# Fitting an antibody to an MmcQ/YjbR protein

How can an antibody cover exposed hydrophobic side chains while accommodating charges of both signs around them? That was the problem posed by a patch of strands and loops on our target, a bacterial MmcQ/YjbR family DNA-binding protein. Every structure and binding effect here was computed, and none was measured.

The target sequence: MTLLQDVLDHARRLPGVREDFPFDFETLTLKVGGKIFLLTSLRADPVRLNLKCDPERALELRARYPDHVLPGYHMNKRHWNTLVLDGTLPRALVEELIDHSYARVLAGLPRRVRAALARGVEEGEAE

The starting antibody Fv: VH: EVQLVQSGAEVKKPGSSVKVSCKASGGSFSKHAISWVRQAPGQGLEWMGGINPLFDFINYAQKFQGRVTITADESTSTAYMELSSLRSEDTAVYYCARQQGFFDPELSSWGQGTLVTVSS VL: NFMLTQPHSVSESPGKTVTISCTRSSGSFRGNDFYWYQQRPGSAPTTVIYRNNKRPSGVPDRFSGSIDSSSNSASLTISGLKTEDEADYYCQSADDVNSPVVFGGGTKLTVL

Modelled complex:
């Protein structure tokens, strides 16, 4: 099992996650409520993830891990980081940052969209 | 295939501003970065900056910081580049170009170019 | 912050082979992503090599690209030169960490 597969398996278990290739066949995106919360290149080595983050936390992470938490590649650098996954960042931290990105994007969705996602989860569990 | 069509040639006086438009058709506009590249007569290609509205991404080359403004209008699939405080050295053909992929920096589609002449 | 250096001009006879170099000045080498563009007078550039050594559809196989990681450089090779190959050639690279688009200074190819 590759490091990328482990990371994606974690992200795919989050409620309402959809995969898409909106840019090209080498850029995998994961969305919730139609909005991207994770981007990765299927070709990059080491693995790189673009994740949304609270601005203050993003700055703290970049200061602590200056070689592995970078300003978001081709994204708003206040709100996005690029994580370099060469084995140095603890896996628990990477998974937490995926959860954080998902939560930030979810919180920014219209209330109707959030409610529909919650109903979809409840209905799936009843099945 | 995406086609990029730019606004027509302009003649400007020193100290003024120019705004060049770049309209995309035949593909998704907001998903890919649009770059602006200029070329003075007899000179090489010079990247000025780029925009991807989907991620609120704007990046300017240091040489042009403070004089260039790049914007986009998603409703019209049009990017704009405005260069202020024009000098004779700004006489060039200005190209817009679309980045092939999100992580792939190839500029795979180019507009036809817009000649901007700065003369007194 | 790096620069790409190309020779200002090269020339060679029809049927011969020419190689145009592109050297990154400094900074860490990250990947091997070099791109090559052909520009004829009065026209926008077009891609002839992408991702170091790949050709777009419609580009003749006499165009090839290579890299040399030890010297932080790339080369465009054109074999069997034809007069229609006379053009300006630009290399491009980017740093996947800092992401500015950087062009080489360009090389004028003359086919004598």
């Amino acid at each position: 099992m590759t490091l990328l597969q482990d990371v994606l398996d974690h992200a795919r278990r989050l409620p309402g996650v959809r995969e898409d290739f909106p840019f090209d066949f080498e850029t995998l995106t994961l969305k919730v409520g139609g909005k991207i919360f994770l981007l990765t290149s299927l070709r990059a080595d080491p693995v790189r993830l673009n994740l949304k983050c609270d601005p203050e936390r993003a700055l703290e992470l970049r200061a602590r891990y200056p070689d592995h938490v970078l300003p978001g590649y081709h994204m708003n650098k206040r709100h996005w980081n690029t994580l370099v996954l060469d084995g140095t960042l603890p896996r628990a931290l990477v998974e937490e940052l995926i959860d954080h990105s998902y939560a930030r994007v979810l919180a920014g969705l219209p209330r109707r969209v959030r409610a529909a996602l919650a109903r979809g989860v409840e209905e799936g569990e009843a099945e | 295939e995406v086609q990029l069509v730019q606004s027509g040639a302009e003649v400007k006086k020193p100290g003024s501003s120019v705004k060049v438009s770049c309209k995309a058709s035949g593909g998704s506009f907001s998903k890919h970065a649009i770059s602006w590249v200029r070329q003075a007569p007899g000179q090489g290609l010079e990247w000025m900056g780029g925009i991807n509205p989907l991620f609120d991404f704007i990046n300017y080359a240091q040489k042009f910081q403070g004089r260039v403004t790049i914007t986009a209008d998603e409703s019209t699939s049009t990017a704009y580049m405005e260069l202020s405080s024009l000098r004779s050295e700004d006489t060039a053909v200005y190209y817009c170009a679309r980045q092939q992929g999100f992580f792939d920096p190839e500029l795979s589609s180019w507009g036809q170019g817009t000649l901007v002449t700065v003369s007194s | 912050n790096f620069m790409l250096t190309q020779p200002h001009s090269v020339s060679e006879s029809p049927g011969k082979t020419v190689t145009i170099s592109c050297t990154r000045s400094s900074g860490s080498f990250r990947g091997n992503d070099f791109y090559w563009y052909q520009q004829r007078p009065g026209s926008a550039p077009t891609t002839v090599i992408y991702r170091n050594n790949k050709r777009p559809s419609g580009v003749p196989d006499r165009f090839s690209g290579s890299i040399d990681s030890s010297s932080n450089s790339a080369s465009l090779t054109i074999s069997g030169l034809k007069t229609e190959d006379e053009a300006d050639y630009y290399c491009q690279s980017a740093d996947d960490v800092n992401s500015p688009v950087v062009f080489g200074g360009g090389t004028k190819l003359t086919v004598l």

Numbering runs sequentially along each chain. Antibody residues carry the label VH or VL, and unlabelled residues belong to the target. Each trial was made from, and compared with, the best design so far, called the working design.

## The heavy-chain loops around Phe23 and Asp24

Trial 1 combined VH D56Y, G101E and F103V, and was predicted to bind far worse. VH Asp56 had hydrogen-bonded to Asn76, VH Gly101 had grazed Asp24, and VH Phe103 had rested against Thr27, Thr40, Ser41 and Tyr73. The variant could not be placed reliably, so repulsion from Asp24 and the loss of an aromatic ring were only plausible explanations.

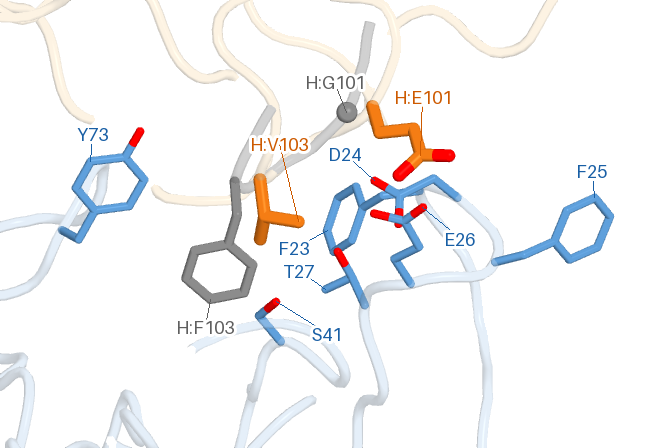
VH F103V and G101E, overlaid on the earlier pose near Asp24, Thr27 and Tyr73, with old side chains gray, new ones orange and target residues blue. These views use one predicted model apiece and draw its polar contacts as dashes; the discussion ignores those that don't recur across predictions.

In trial 2, the single swap VH G101R was predicted to be advantageous. Arginine lay against Asp24, which glycine had hardly reached, so added surface and a positive charge beside an acidic loop probably helped. VH Phe55 also gained contact with Trp80, and VH Gln100 bonded to the Phe23 backbone. This became the working design.

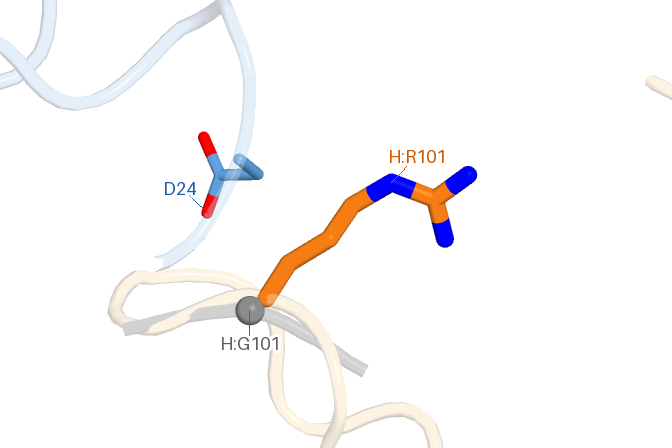
VH G101R beside Asp24.

VH K31N, in trial 3, was predicted to be tolerated, with little change in binding. Lysine had leaned on Pro22 and Phe23, whereas asparagine kept only Phe23, suggesting that the long, charged side chain was dispensable. The swap was not kept.

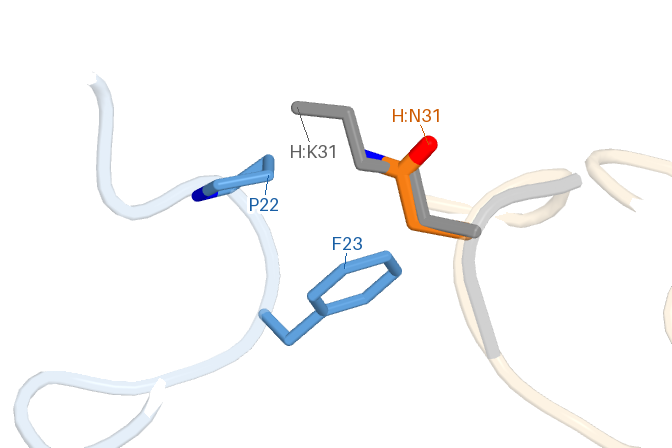
VH K31N with Pro22 and Phe23.

Trial 4 brought together VH N52D, F57G and F102I, and the variant was predicted to bind much more weakly. VH position 52 only brushed His74 with either side chain. Glycine gave up the packing of VH Phe57 on His74 and Met75. VH Ile102 kept Phe23 and reached Thr27, but lost Leu39, Met75 and a backbone hydrogen bond to Asp24. Removing both rings likely left this patch poorly covered.

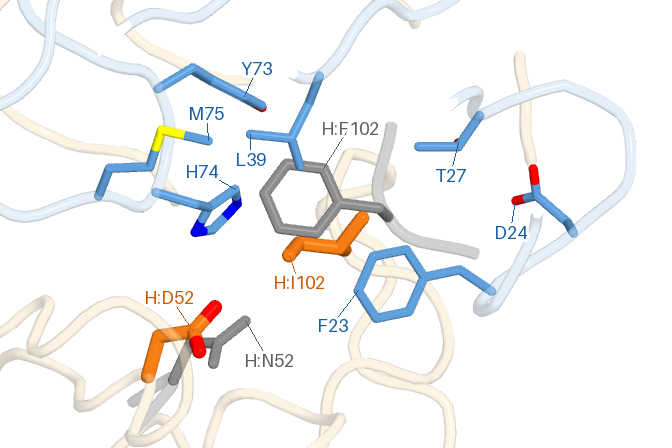
VH F102I and N52D near Phe23, Leu39, His74 and Met75.

## The light chain opposite Arg43 and Arg48

The swaps of trial 5, VH A33P and E106V with VL D96G, were predicted to be severely damaging. Neither VH position made much contact before or after, while VL Gly96 forfeited the salt bridge to Arg48. That loss was the obvious suspect, although the other swaps could have disturbed loop shape.

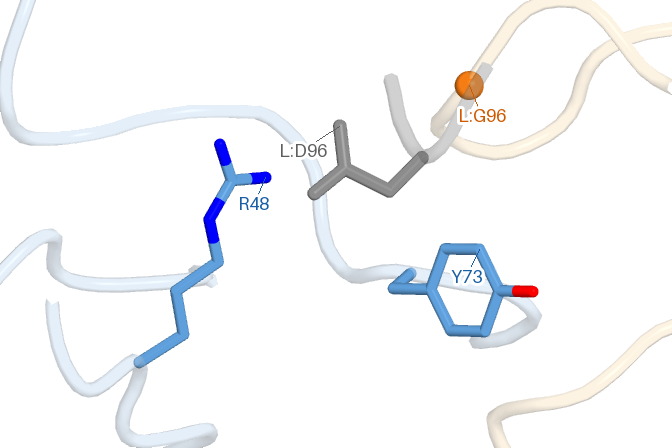
VL D96G with Arg48 and Tyr73.

Trial 6 made VL D33Y alone and was predicted to bind worse. In this working design, the aspartate formed a salt bridge with Arg43. Tyrosine found no lasting partner, so a charge pair was apparently given up for little return.

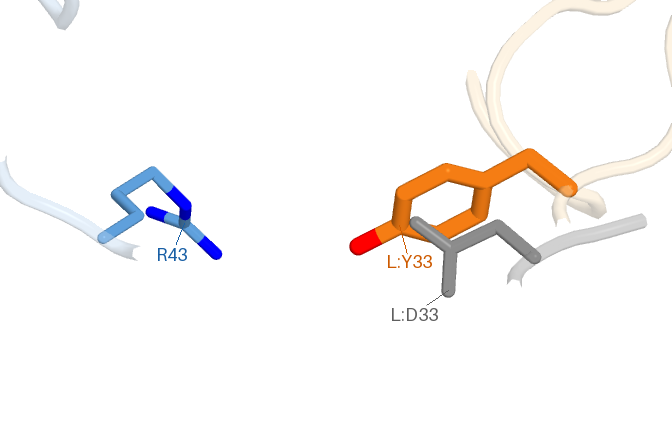
VL D33Y beside Arg43.

For trial 7, VH F103I joined VL R30Y and D96Y, and binding was predicted to be far weaker. VL Arg30 had only skimmed Pro46, but VH Phe103 had covered strand residues including Thr40 and Asn50, and VL Asp96 had paired with Arg48. No dependable model of the complex emerged, and blame could not be divided among the swaps.

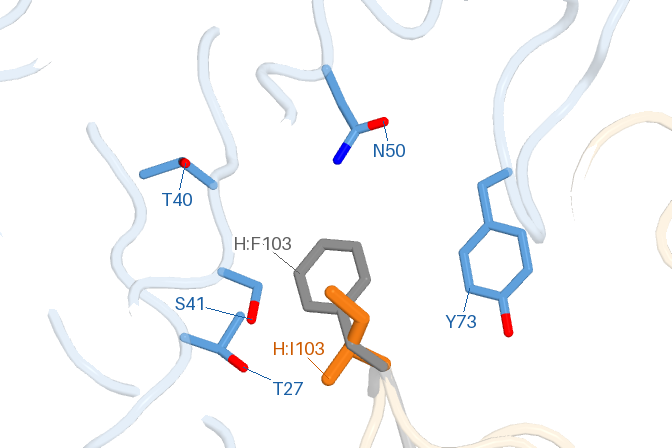
VH F103I among Thr27, Thr40, Ser41, Asn50 and Tyr73.

## The His74 loop and the neighbouring strands

Trial 8 combined VH N52M and Q99E with VL D96E, and was predicted to bind more tightly. Both VH positions had made only glancing contacts; now VH Met52 settled against Phe23 and His74, and VH Glu99 hydrogen-bonded to His74. VL Glu96, a methylene longer than aspartate, preserved the Arg48 salt bridge while reaching Leu70. Any of these could have contributed, and all three entered the working design.

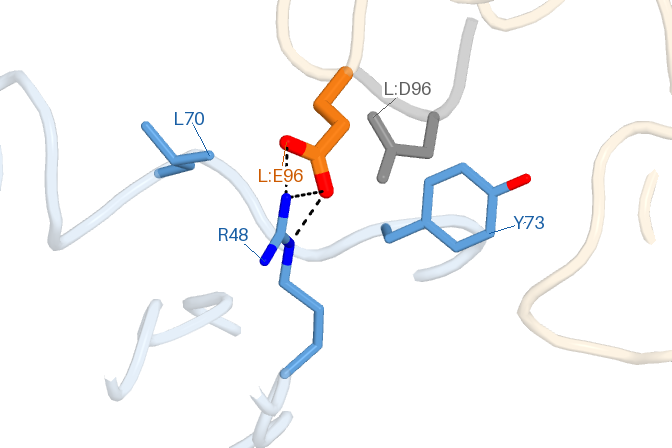
VL D96E with Arg48, Leu70 and Tyr73.

VH F103N, the only swap in trial 9, was predicted to be highly damaging. The ring had lain across Thr27, Leu39, Thr40, Ser41, Asn50 and Tyr73, a surface that asparagine scarcely reached. Although many of those residues were polar, the patch seemed to need a broad hydrophobic face against it.

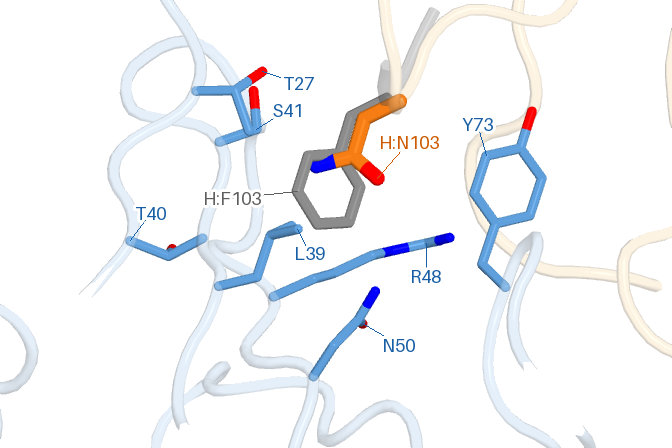
VH F103N opposite Thr27, Leu39, Ser41, Asn50 and Tyr73.

With VH H32D, VH F102Y and VL P100I, trial 10 was predicted to bind more weakly. VH Tyr102 retained most of the phenylalanine's contacts, losing Met75 but adding a hydrogen bond to the Tyr73 backbone. The other two positions had little contact before and no stable contact afterwards. These changes did not clearly explain the decline.

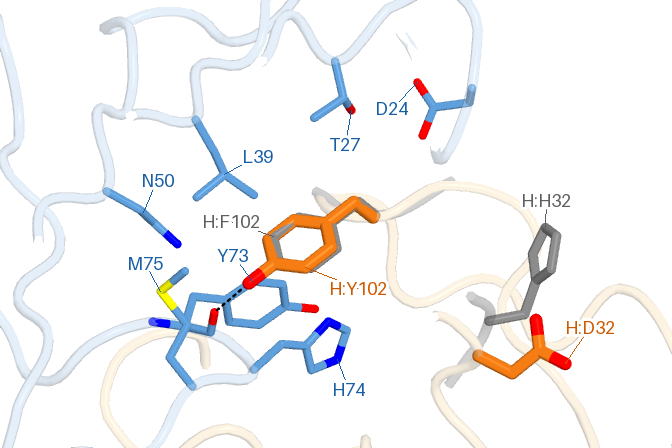
VH F102Y and H32D near Asp24, Leu39, Tyr73 and Met75.

Trial 11 introduced VH F102E, D104G and P105G, a set predicted to be very damaging. VH Phe102 had spanned Phe23, Thr27, Leu39, His74 and Met75, while the other two residues had merely brushed Tyr73. The variant's placement was uncertain, but charge on a hydrophobic patch and a loop loosened by glycines were both reasonable suspects.

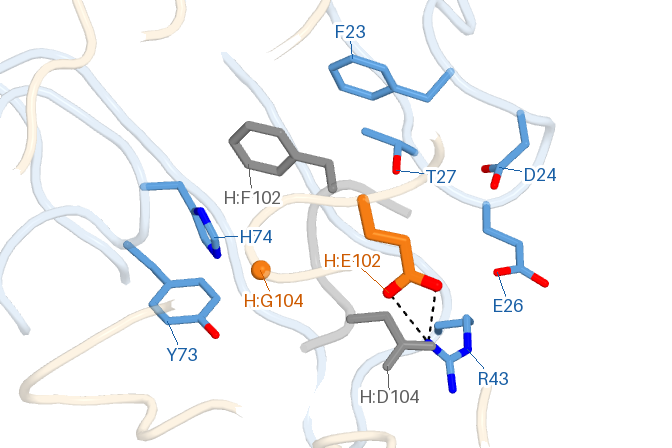
VH F102E and D104G near Phe23, Asp24, Tyr73 and His74.

## The loops around Pro22 and Pro46

Trial 12 returned to VL D33Y, and predicted binding was about unchanged. Unlike in trial 6, VL Asp33 had no steady salt bridge to lose, and tyrosine hydrogen-bonded to the backbone of Arg43 and Asp45. VL Arg30 also engaged Asp67 and Leu70. The swap's cost evidently depended on its surroundings, and the working design stayed as it was.

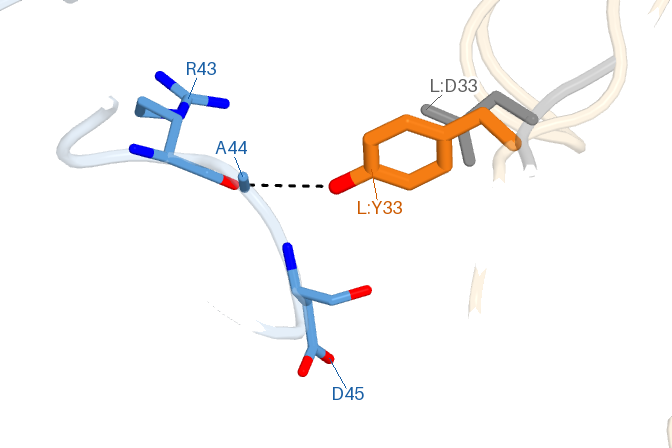
VL D33Y with Arg43, Ala44 and Asp45.

In trial 13, VH K31I and R101P with VL V97I gave a variant predicted to bind far worse. VH Lys31 had touched Phe23 and bonded to the Pro22 backbone, VH Arg101 had rested on Asp24, and VL Val97 had grazed Leu70. Proline may have distorted the third VH loop, but there was no trustworthy structure to confirm it.

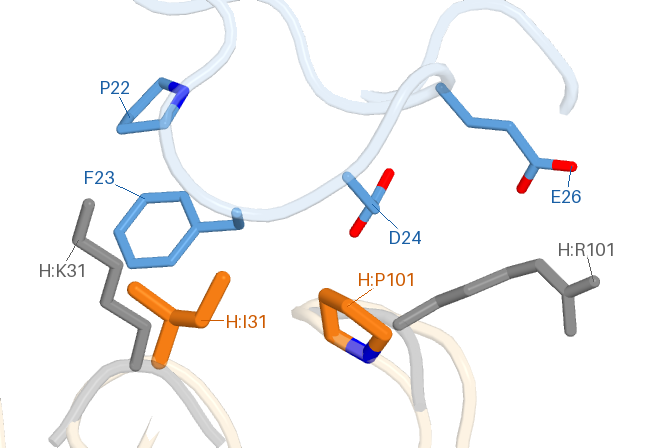
VH K31I and R101P, overlaid on the earlier pose near Pro22, Phe23, Asp24 and Glu26.

VH P105L with VL R30L and R51K made up trial 14, which was predicted to bind much more weakly. VH Leu105 met Tyr73 more fully than proline had, VL Leu30 kept the Pro46 contact, and VL Lys51 kept the Glu26 salt bridge while avoiding the like charge of Arg43. The contacts left this large loss unexplained.

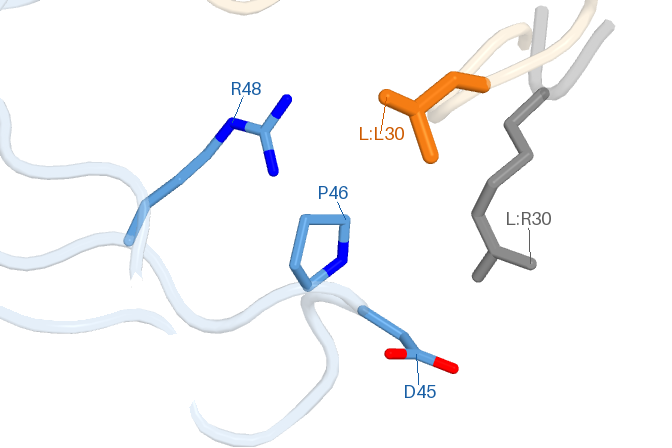
VL R30L near Asp45, Pro46 and Arg48, with the earlier binder overlaid on the new pose.

Trial 15 combined VH K31N and Q100D with VL D33Y, and was predicted to bind better. VH Asn31 preserved lysine's contacts with Pro22 and Phe23, and VH position 100 remained peripheral. VL Tyr33, replacing an unengaged aspartate, lay against Ala44 and bonded to the Asp45 backbone. Nearby, VL Ser28 hydrogen-bonded to Asp67, while VL Arg30 formed a salt bridge with Asp67 and touched Leu70. Neither VH K31N nor VL D33Y had helped alone, and VH Q100D was never isolated, so the credit belonged to the combination, which was kept.

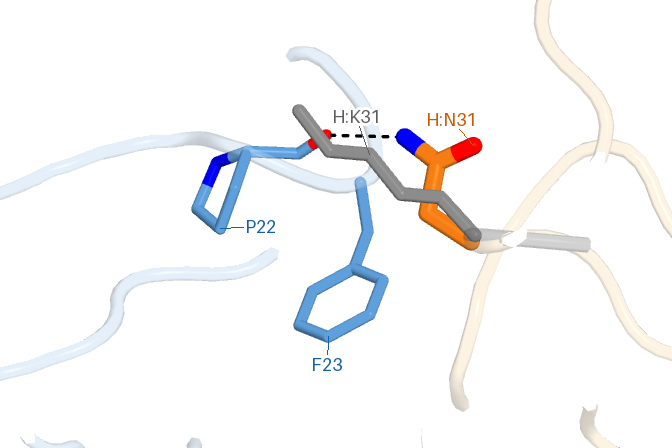
VH K31N with Pro22 and Phe23.

## The whole interface

The design from trial 15 was the best overall and was predicted to bind far better than the start. It carried VH K31N, N52M, Q99E, Q100D and G101R, with VL D33Y and D96E.

Its sequence: VH: EVQLVQSGAEVKKPGSSVKVSCKASGGSFSNHAISWVRQAPGQGLEWMGGIMPLFDFINYAQKFQGRVTITADESTSTAYMELSSLRSEDTAVYYCAREDRFFDPELSSWGQGTLVTVSS VL: NFMLTQPHSVSESPGKTVTISCTRSSGSFRGNYFYWYQQRPGSAPTTVIYRNNKRPSGVPDRFSGSIDSSSNSASLTISGLKTEDEADYYCQSADEVNSPVVFGGGTKLTVL

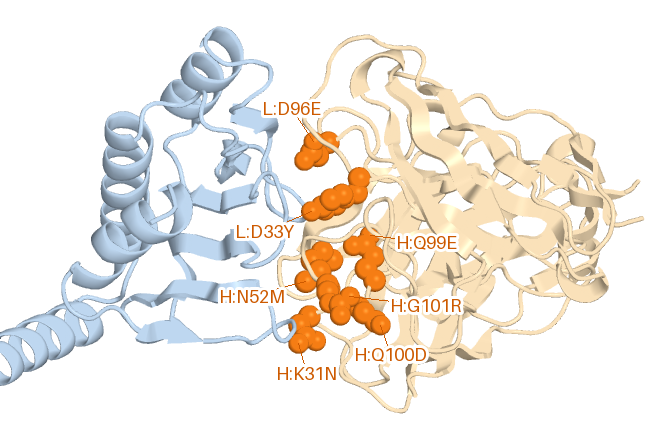
The final complex, with the target pale blue, the binder pale orange and the changed side chains as orange spheres.

So what did this target want? The predictions favored an aromatic core, with VH Phe103 across the strands and VH Phe55, Phe57 and Phe102 around Phe23, His74 and Met75. The cleanest evidence, from single swaps, supported a large hydrophobic ring at VH 103 and arginine at VH 101, beside Asp24 and Glu26.

Around that core, they favored methionine at VH 52 and glutamate at VH 99 facing His74, together with an acid at VL 96 facing Arg48, though only as a group. The best design also kept arginines at VL 30 and VL 51, opposite Asp67 and Glu26, while tyrosine at VL 33 suited only some backgrounds. The predictions argued against shrinking or charging the central rings, surrendering established salt bridges and, more tentatively, putting glycine or proline into the contact loops.